# Side-chain replacements in a nanobody designed against an ArnR1-like winged helix protein

The target was an ArnR1-like winged helix-turn-helix domain-containing protein from the DPANN group, or possibly one domain of it: MREEERAWILFKLLRHWGGKHTSLDNLPKGQPKNVAKQIKEACKEMIKDGLILSKPTHYGLEISLNPRRKKEIIEIVSKYYDIPFDIF

The starting binder was a nanobody (VHH): EVQLVESGGGLVQPGGSLRLSCAASGFTFTSNYAIGWVRRAPGKGEELVAYIRLKNGRTWYADSVKGRFTISADISKNTAYLQMNSLRVEDTAVYYCARVDNSPEGFFDPDYWGQGTLVTVSS

Predicted structure:
Amino acid sequence: MREEERAWILFKLLRHWGGKHTSLDNLPKGQPKNVAKQIKEACKEMIKDGLILSKPTHYGLEISLNPRRKKEIIEIVSKYYDIPFDIF
Amino acid sequence: EVQLVESGGGLVQPGGSLRLSCAASGFTFTSNYAIGWVRRAPGKGEELVAYIRLKNGRTWYADSVKGRFTISADISKNTAYLQMNSLRVEDTAVYYCARVDNSPEGFFDPDYWGQGTLVTVSS
């Protein structure tokens, strides 16, 4: 049900961060509050599903793409976005 | 010049329905844009209600409207629609149509806005 949020989150992590860790709070920046909430919920669902890995830190929750799920991540993203080159 | 013109707002009782229209000019609905609906109520912030990707028809809805609102687009009329059913008092707002560049930098990143159409849900 959160297909658009899932695809966008995975795409942003692929492109913007090169698969490196980032703070969960970076994903929703600049978005309306209701959108930010739905983005955070989708991210938490993907952590539970194992598409996204998480690590608690002093400054909050750090997240990264699960490298063992690369094919599935690319399939999800490519339904909504053109991936310009191989990434990871 | 891209223009977006909303229509279809009005006064309706709770439980009623309205259909908003967003007539676009200056670009075609065969493009890789999306059309979104945003609402603003007095004393409240901006809420993204729904959007539709024009190229493939995929949709997104805010949780607050899922199951009640349906967004659609008619390529031949260059017009997007928001069908609003089971309206509630809290749906009262000015509704704006927006064009969204499919940018990977933001989930919702509008570049052009309409002037808005008022929807009032009251007994």
């Amino acid at each position: 049900m959160r297909e658009e949020e899932r695809a966008w989150i995975l795409f942003k992590l692929l492109r913007h961060w090169g698969g490196k860790h980032t703070s969960l709070d970076n994903l929703p920046k600049g978005q309306p509050k209701n959108v930010a909430k739905q983005i955070k919920e989708a991210c938490k669902e993907m952590i539970k599903d194992g598409l996204i890995l998480s690590k608690p830190t002093h400054y909050g929750l750090e997240i990264s793409l699960n490298p063992r799920r690369k094919k599935e991540i690319i399939e999800i993203v490519s339904k909504y976005y053109d991936i310009p080159f191989d990434i990871f | 010049e891209v223009q977006l013109v909303e229509s279809g707002g009005g006064l309706v009782q709770p439980g009623g329905s309205l259909r908003l229209s967003c007539a676009a000019s200056g670009f075609t609905f065969t493009s890789n844009y999306a059309i979104g609906w945003v609402r603003r109520a007095p004393g409240k912030g901006e809420e993204l209600v729904a959007y539709i990707r024009l190229k493939n028809g995929r949709t997104w809805y805010a949780d607050s409207v899922k199951g009640r609102f349906t967004i659609s687009a008619d390529i031949s009329k260059n017009t997007a629609y928001l069908q609003m059913n089971s309206l509630r008092v809290e749906d009262t707002a000015v509704y704006y149509c927006a064009r969204v560049d499919n940018s990977p930098e933001g989930f919702f990143d509008p570049d052009y806005w309409g002037q808005g159409t008022l929807v009032t849900v009251s007994s």

The site was largely helical. Binder CDR2 faced target E3, E4, E5, Y80 and Y81, CDR3 lay across target W8, F11, R15, V35 and I39, and framework residues reached target R2, N34 and Q38. Residues are numbered sequentially along each chain, not by an antibody scheme. Every structure and every effect on binding was computed by a predictive model, and none was measured.

(1) N56D, in binder CDR2, came out far behind the starting design in the prediction. N56 had only grazed target K79, and with aspartate the binder could no longer be placed reliably. So slight a contact does not explain the loss. One possibility is that added negative charge suited a loop facing target E3 and E4 poorly, despite the nearby lysine.

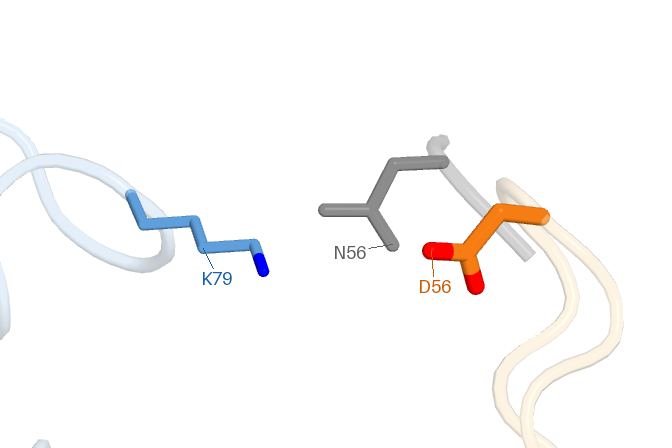
Binder N56D beside target K79, with the old side chain in gray, the new one in orange and target residues in blue. Here and below, any dashes link polar atoms that lie close in one sampled model; only those that persist from model to model count as bonds in the text.

(2) F107L, in binder CDR3, was predicted to bind far worse than the starting design. The phenylalanine had nestled among target E4, E5, W8, V35 and I39, bridging two helical segments. The variant gave no dependable model of the complex. Leucine is hydrophobic but smaller and lacks a flat ring, so it probably could not span the same surface.

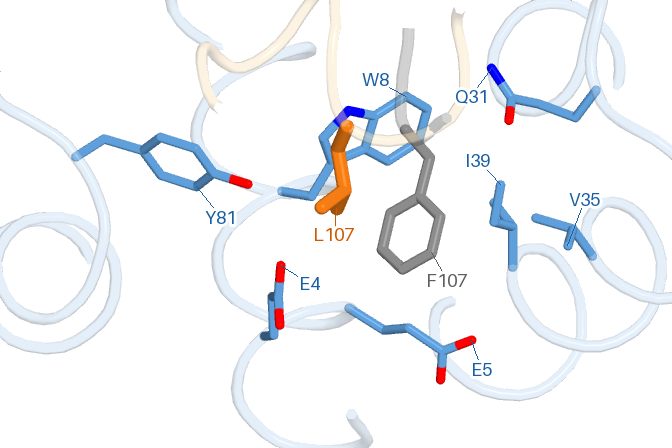
Binder F107L among target E4, E5, W8, Q31, V35, I39 and Y81.

(3) With E105F in binder CDR3, predicted binding was much weaker than for the starting design. E105 had formed a salt bridge with target R15, which an uncharged ring cannot do. The variant's position on the target was uncertain, but the result suggested that a bulky nonpolar group was a poor substitute for a polar one here.

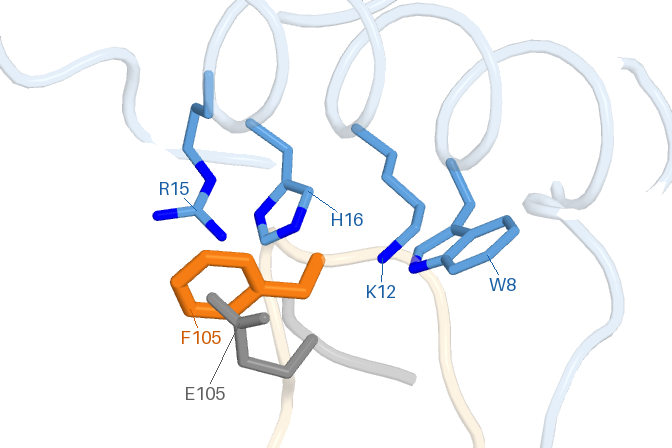
Binder E105F, laid onto the earlier design's pose, with target W8, K12, R15 and H16.

(4) F107A was predicted to impair binding severely relative to the starting design. Alanine left only a methyl group where the binder's ring had met target W8, V35 and I39, and no convincing arrangement of the complex emerged. The replacement presumably left that hydrophobic space unfilled.

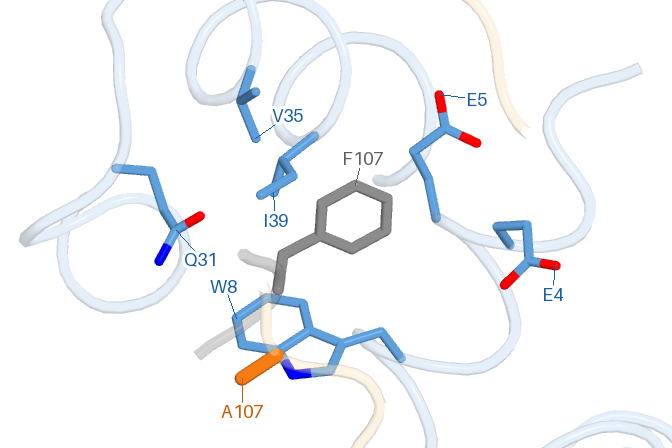
Binder F107A, superimposed on the earlier pose, with target E4, E5, W8, Q31, V35 and I39.

(5) R58Y, in binder CDR2, came out behind the starting design in the prediction. Arginine had made a salt bridge to target E3 and had both hydrogen bonded to and rested against target Y80. Tyrosine kept only the packing. Elsewhere, binder N102 came against target Y81, while binder D63 lost its contacts with target Q38 and its proximity to the like-charged E41. The lost polar interactions may have outweighed the gains.

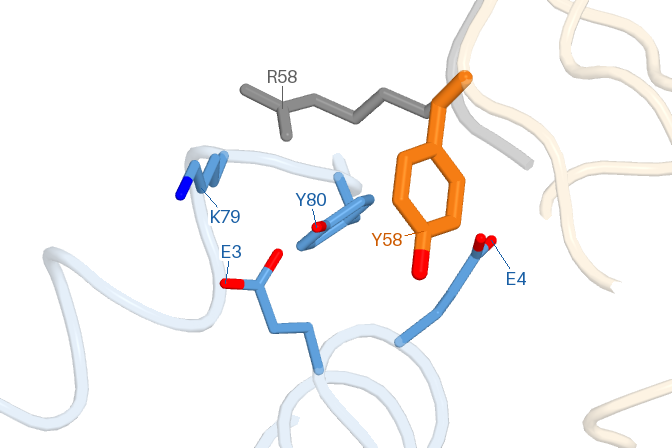
Binder R58Y with target E3, E4, K79 and Y80.

(6) F107I greatly reduced predicted binding compared with the starting design. The model could not settle on a placement for this variant. Isoleucine branches close to the backbone and is shorter than phenylalanine, so it was probably the wrong shape to reach from target V35 and I39 across to E4 and E5.

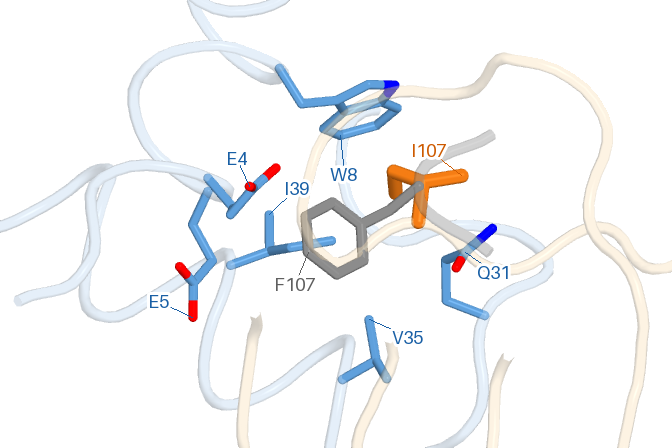
Binder F107I, overlaid on the earlier pose, among target E4, E5, W8, Q31, V35 and I39.

(7) The E105Y variant was predicted to bind far worse than the starting design. It gave up the carboxylate that had paired with target R15, and its own contacts could not be assigned with confidence. Tyrosine's hydroxyl evidently did not make an aromatic side chain acceptable at this binder position.

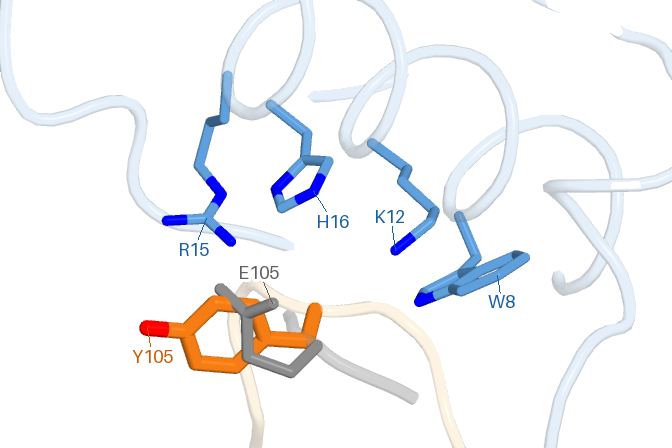
Binder E105Y, placed on the earlier pose, near target W8, K12, R15 and H16.

(8) N102S, in binder CDR3, was predicted to improve binding over the starting design and was carried forward in the best design so far. Asparagine had made no consistent target contact, whereas serine lightly brushed target Y81. Binder F107 also extended its packing to target Q31. The smaller side chain may have helped the loop settle, since its direct contact was minimal.

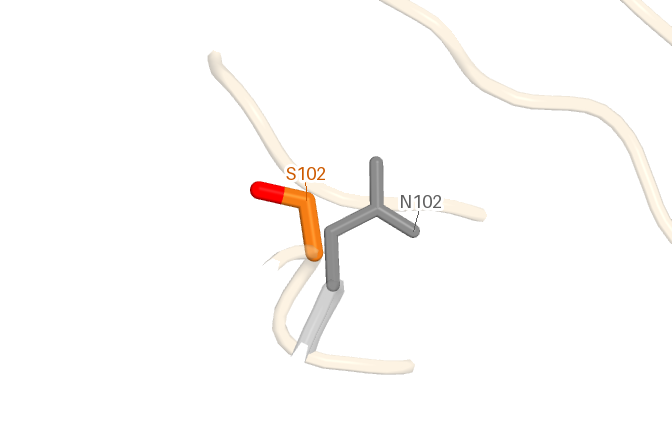
Binder N102S, with no target residue close enough to be drawn.

(9) Adding T30S, in binder CDR1, left predicted binding essentially unchanged from the N102S design, and the replacement was not kept. Neither threonine nor serine engaged the target consistently. Removing a methyl group outside the interface apparently mattered little.

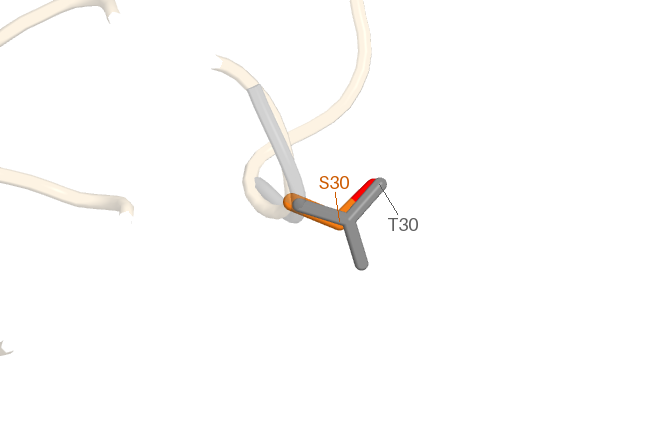
Binder T30S, with no target residue near enough to show.

(10) Y51R, in binder CDR2, came out about level with the N102S design in the prediction and was not retained. Tyrosine had packed against target E4 and hydrogen bonded to it, and arginine made a salt bridge instead. Binder P104 gained a backbone hydrogen bond to target R15 and binder F108 met target P32, while binder F107 lost its packing on target Q31. These exchanges appeared to balance.

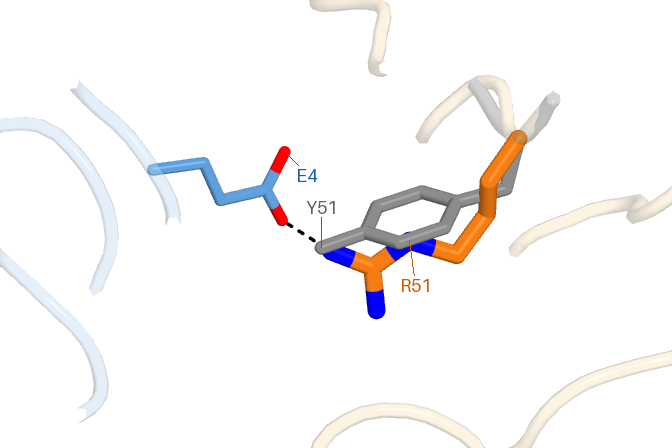
Binder Y51R next to target E4.

(11) F107I, now made in the N102S design, was again predicted to bind far worse than its parent. Here the binder's phenylalanine had covered target Q31 as well as E4, E5, W8, V35 and I39. Isoleucine once more yielded no reliable complex, so serine at binder position 102 had not relaxed the preference for the ring.

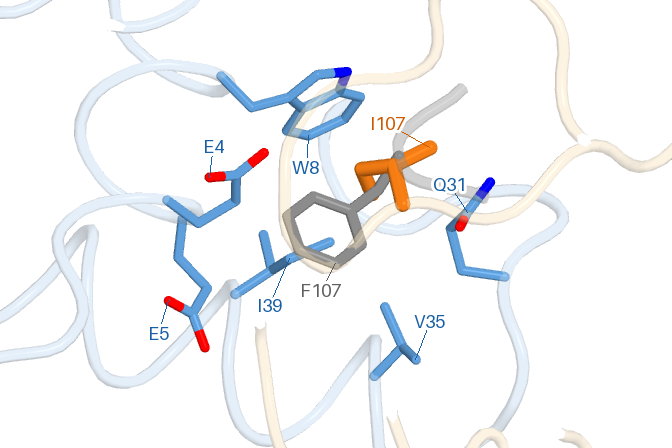
Binder F107I in the N102S design, laid onto the earlier pose, with target E4, E5, W8, Q31, V35 and I39.

(12) F107L in the same background came out far behind the best design so far in the prediction. This time the contacts could be read. Leucine still lay against target W8, V35 and I39 but no longer packed against E4, E5 or Q31. Binder R53 also lost its packing with target Y80, although binder F108 gained some with target P32. Covering only the hydrophobic part of the pocket seemed insufficient.

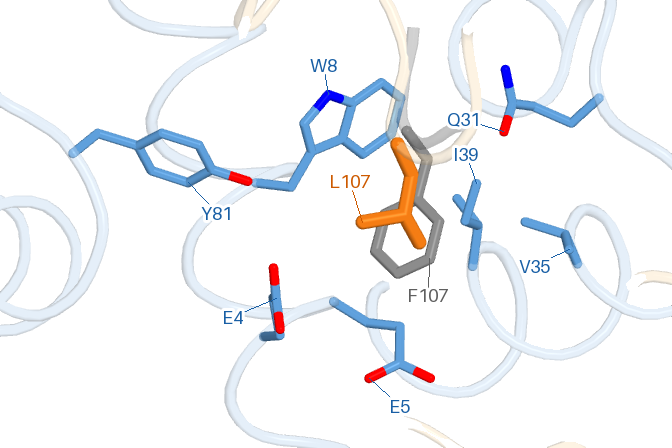
Binder F107L in the N102S design, with target E4, E5, W8, Q31, V35, I39 and Y81.

(13) With K55Y, in binder CDR2, predicted binding was much weaker than for the N102S design. Lysine had formed a salt bridge with target D82, and tyrosine found no lasting partner. Binder R53 lost its hydrogen bond to target Y81, and binder W60 its packing against target E4 and V35. The cost may therefore have reflected a wider disturbance of CDR2 as well as the missing charge pair.

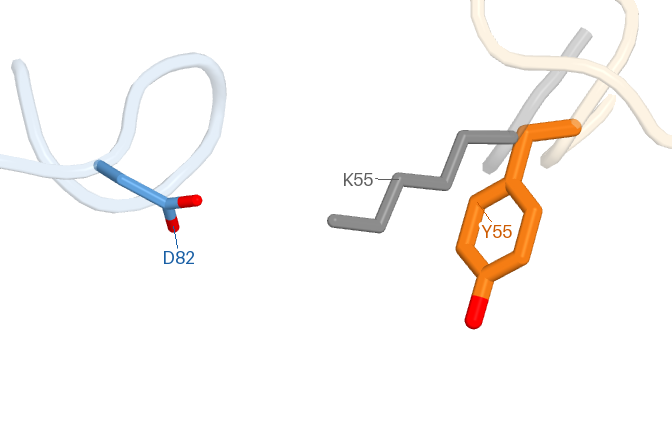
Binder K55Y with target D82.

(14) R53W, also in binder CDR2, was predicted to impair binding greatly relative to the N102S design. Arginine had packed against target E4, Y80 and Y81, with a salt bridge to E4 and hydrogen bonds to Y81 and the Y80 backbone. The tryptophan variant could not be positioned with confidence. A rigid, neutral indole was unlikely to reproduce that combination of charge and hydrogen bonding.

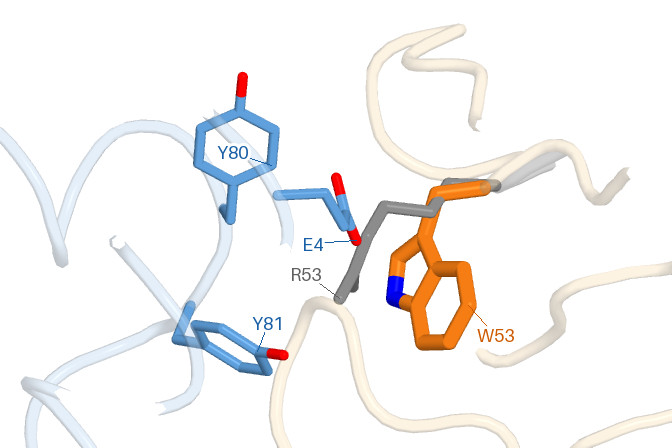
Binder R53W, superimposed on the earlier pose, with target E4, Y80 and Y81.

(15) With D101R, in binder CDR3, predicted binding was much stronger than for the N102S design, and D101R + N102S became the best design so far. Neither side chain at 101 held a steady target contact, so the effect appeared indirect. Binder S103 and P104 gained backbone hydrogen bonds to target W8 and K12, respectively, and binder F108 packed against target P32. Binder E105 lost its salt bridge to target R15, and binder W60 and F107 lost packing with target V35 and Q31, respectively. The charge reversal may have reseated the loop or better complemented the target's acidic patch, but the contacts did not settle the cause.

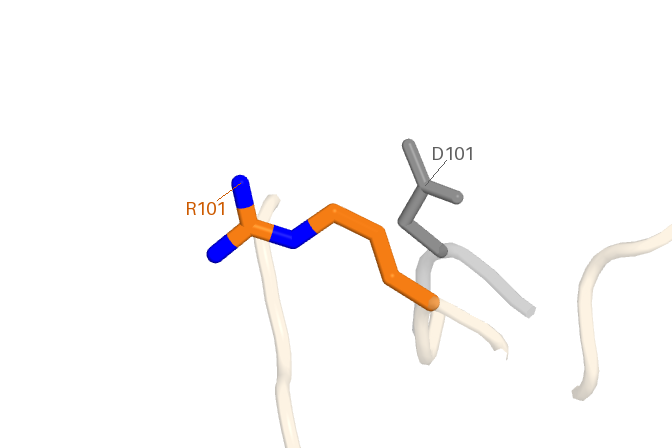
Binder D101R, with no target residue within drawing range.

(16) E105L sharply reduced predicted binding relative to D101R + N102S. In that design binder E105 hydrogen bonded to target H16, whereas leucine only skimmed target W8 and K12. The backbone hydrogen bonds of binder S103 and P104 disappeared, as did the bond from binder R53 to the target Y80 backbone. Together with the aromatic replacements, this suggested that glutamate's polar end helped position CDR3, even without a salt bridge to target R15.

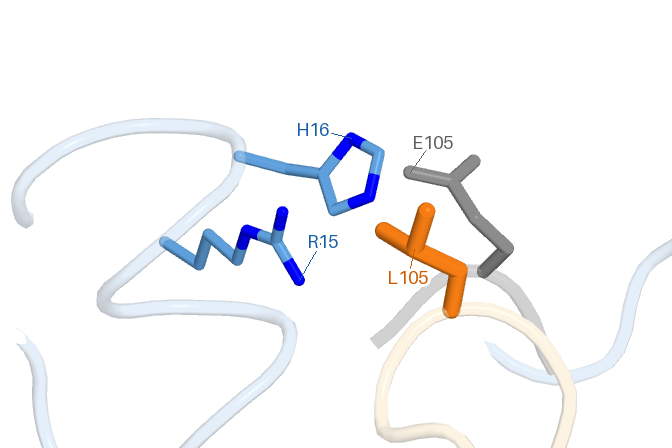
Binder E105L near target R15 and H16.

(17) The Y51Q variant was predicted to bind about as well as D101R + N102S and was not carried forward. Glutamine made only glancing contact with target E4, in place of tyrosine's hydrogen bond and packing, and binder R53 lost its contacts with target Y80. In apparent compensation, binder K55 paired with target D82, binder N56 hydrogen bonded to the target K79 backbone, and binder W60 regained target V35.

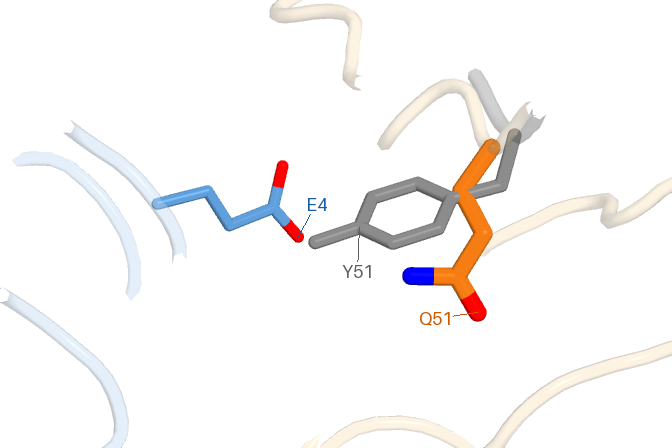
Binder Y51Q beside target E4.

(18) P104W, in binder CDR3, made no appreciable difference to predicted binding against the best design so far and was not adopted. Proline had lain against target F11, R15 and H16, with a backbone hydrogen bond to K12. Tryptophan preserved these and added packing on K12, while binder W60 met target V35 again. The position apparently had room for a large ring, but the extra contact brought no predicted advantage.

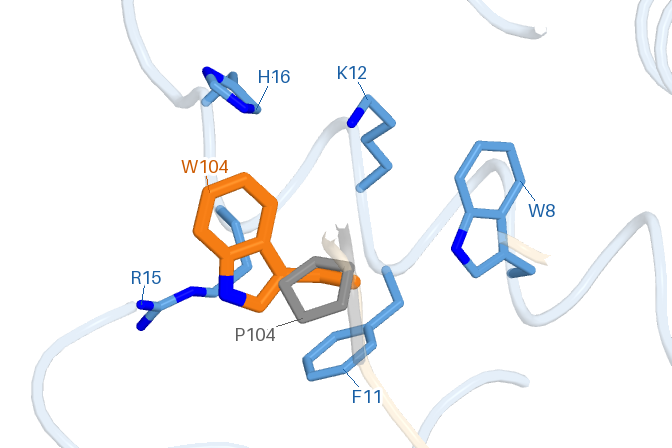
Binder P104W with target W8, F11, K12, R15 and H16.

The best design overall was D101R + N102S, which came out far ahead of the starting design in the prediction and had a confidently modelled interface: EVQLVESGGGLVQPGGSLRLSCAASGFTFTSNYAIGWVRRAPGKGEELVAYIRLKNGRTWYADSVKGRFTISADISKNTAYLQMNSLRVEDTAVYYCARVRSSPEGFFDPDYWGQGTLVTVSS

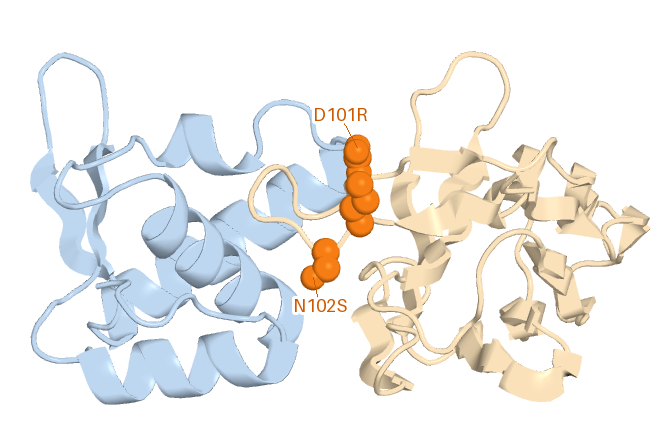
The whole final complex, with the target in pale blue, the binder in pale orange and the side chains changed by D101R + N102S as orange spheres.

Against this target, the predictions favored phenylalanine at binder position 107, reaching from target W8, V35 and I39 to E4 and E5. They also favored glutamate at binder 105, near target R15 and H16. In CDR2 they preferred basic side chains to the aromatic ones tried: R53 against target E4, Y80 and Y81, R58 against target Y80, and K55 near target D82, although the salt bridges of the last two did not persist in the final model. Binder W60, F108 and framework residues E47, L48 and D63 also formed part of the interface but were not varied.

Within CDR3, arginine at 101 and serine at 102 improved predicted binding with little direct contact, possibly by helping the loop sit against the target. Binder positions 30, 51 and 104 tolerated the replacements tried without benefit. The predictions argued against smaller aliphatic residues at 107, aromatic or hydrophobic residues at 105, aromatic rings in place of the CDR2 positive charges, and aspartate at 56.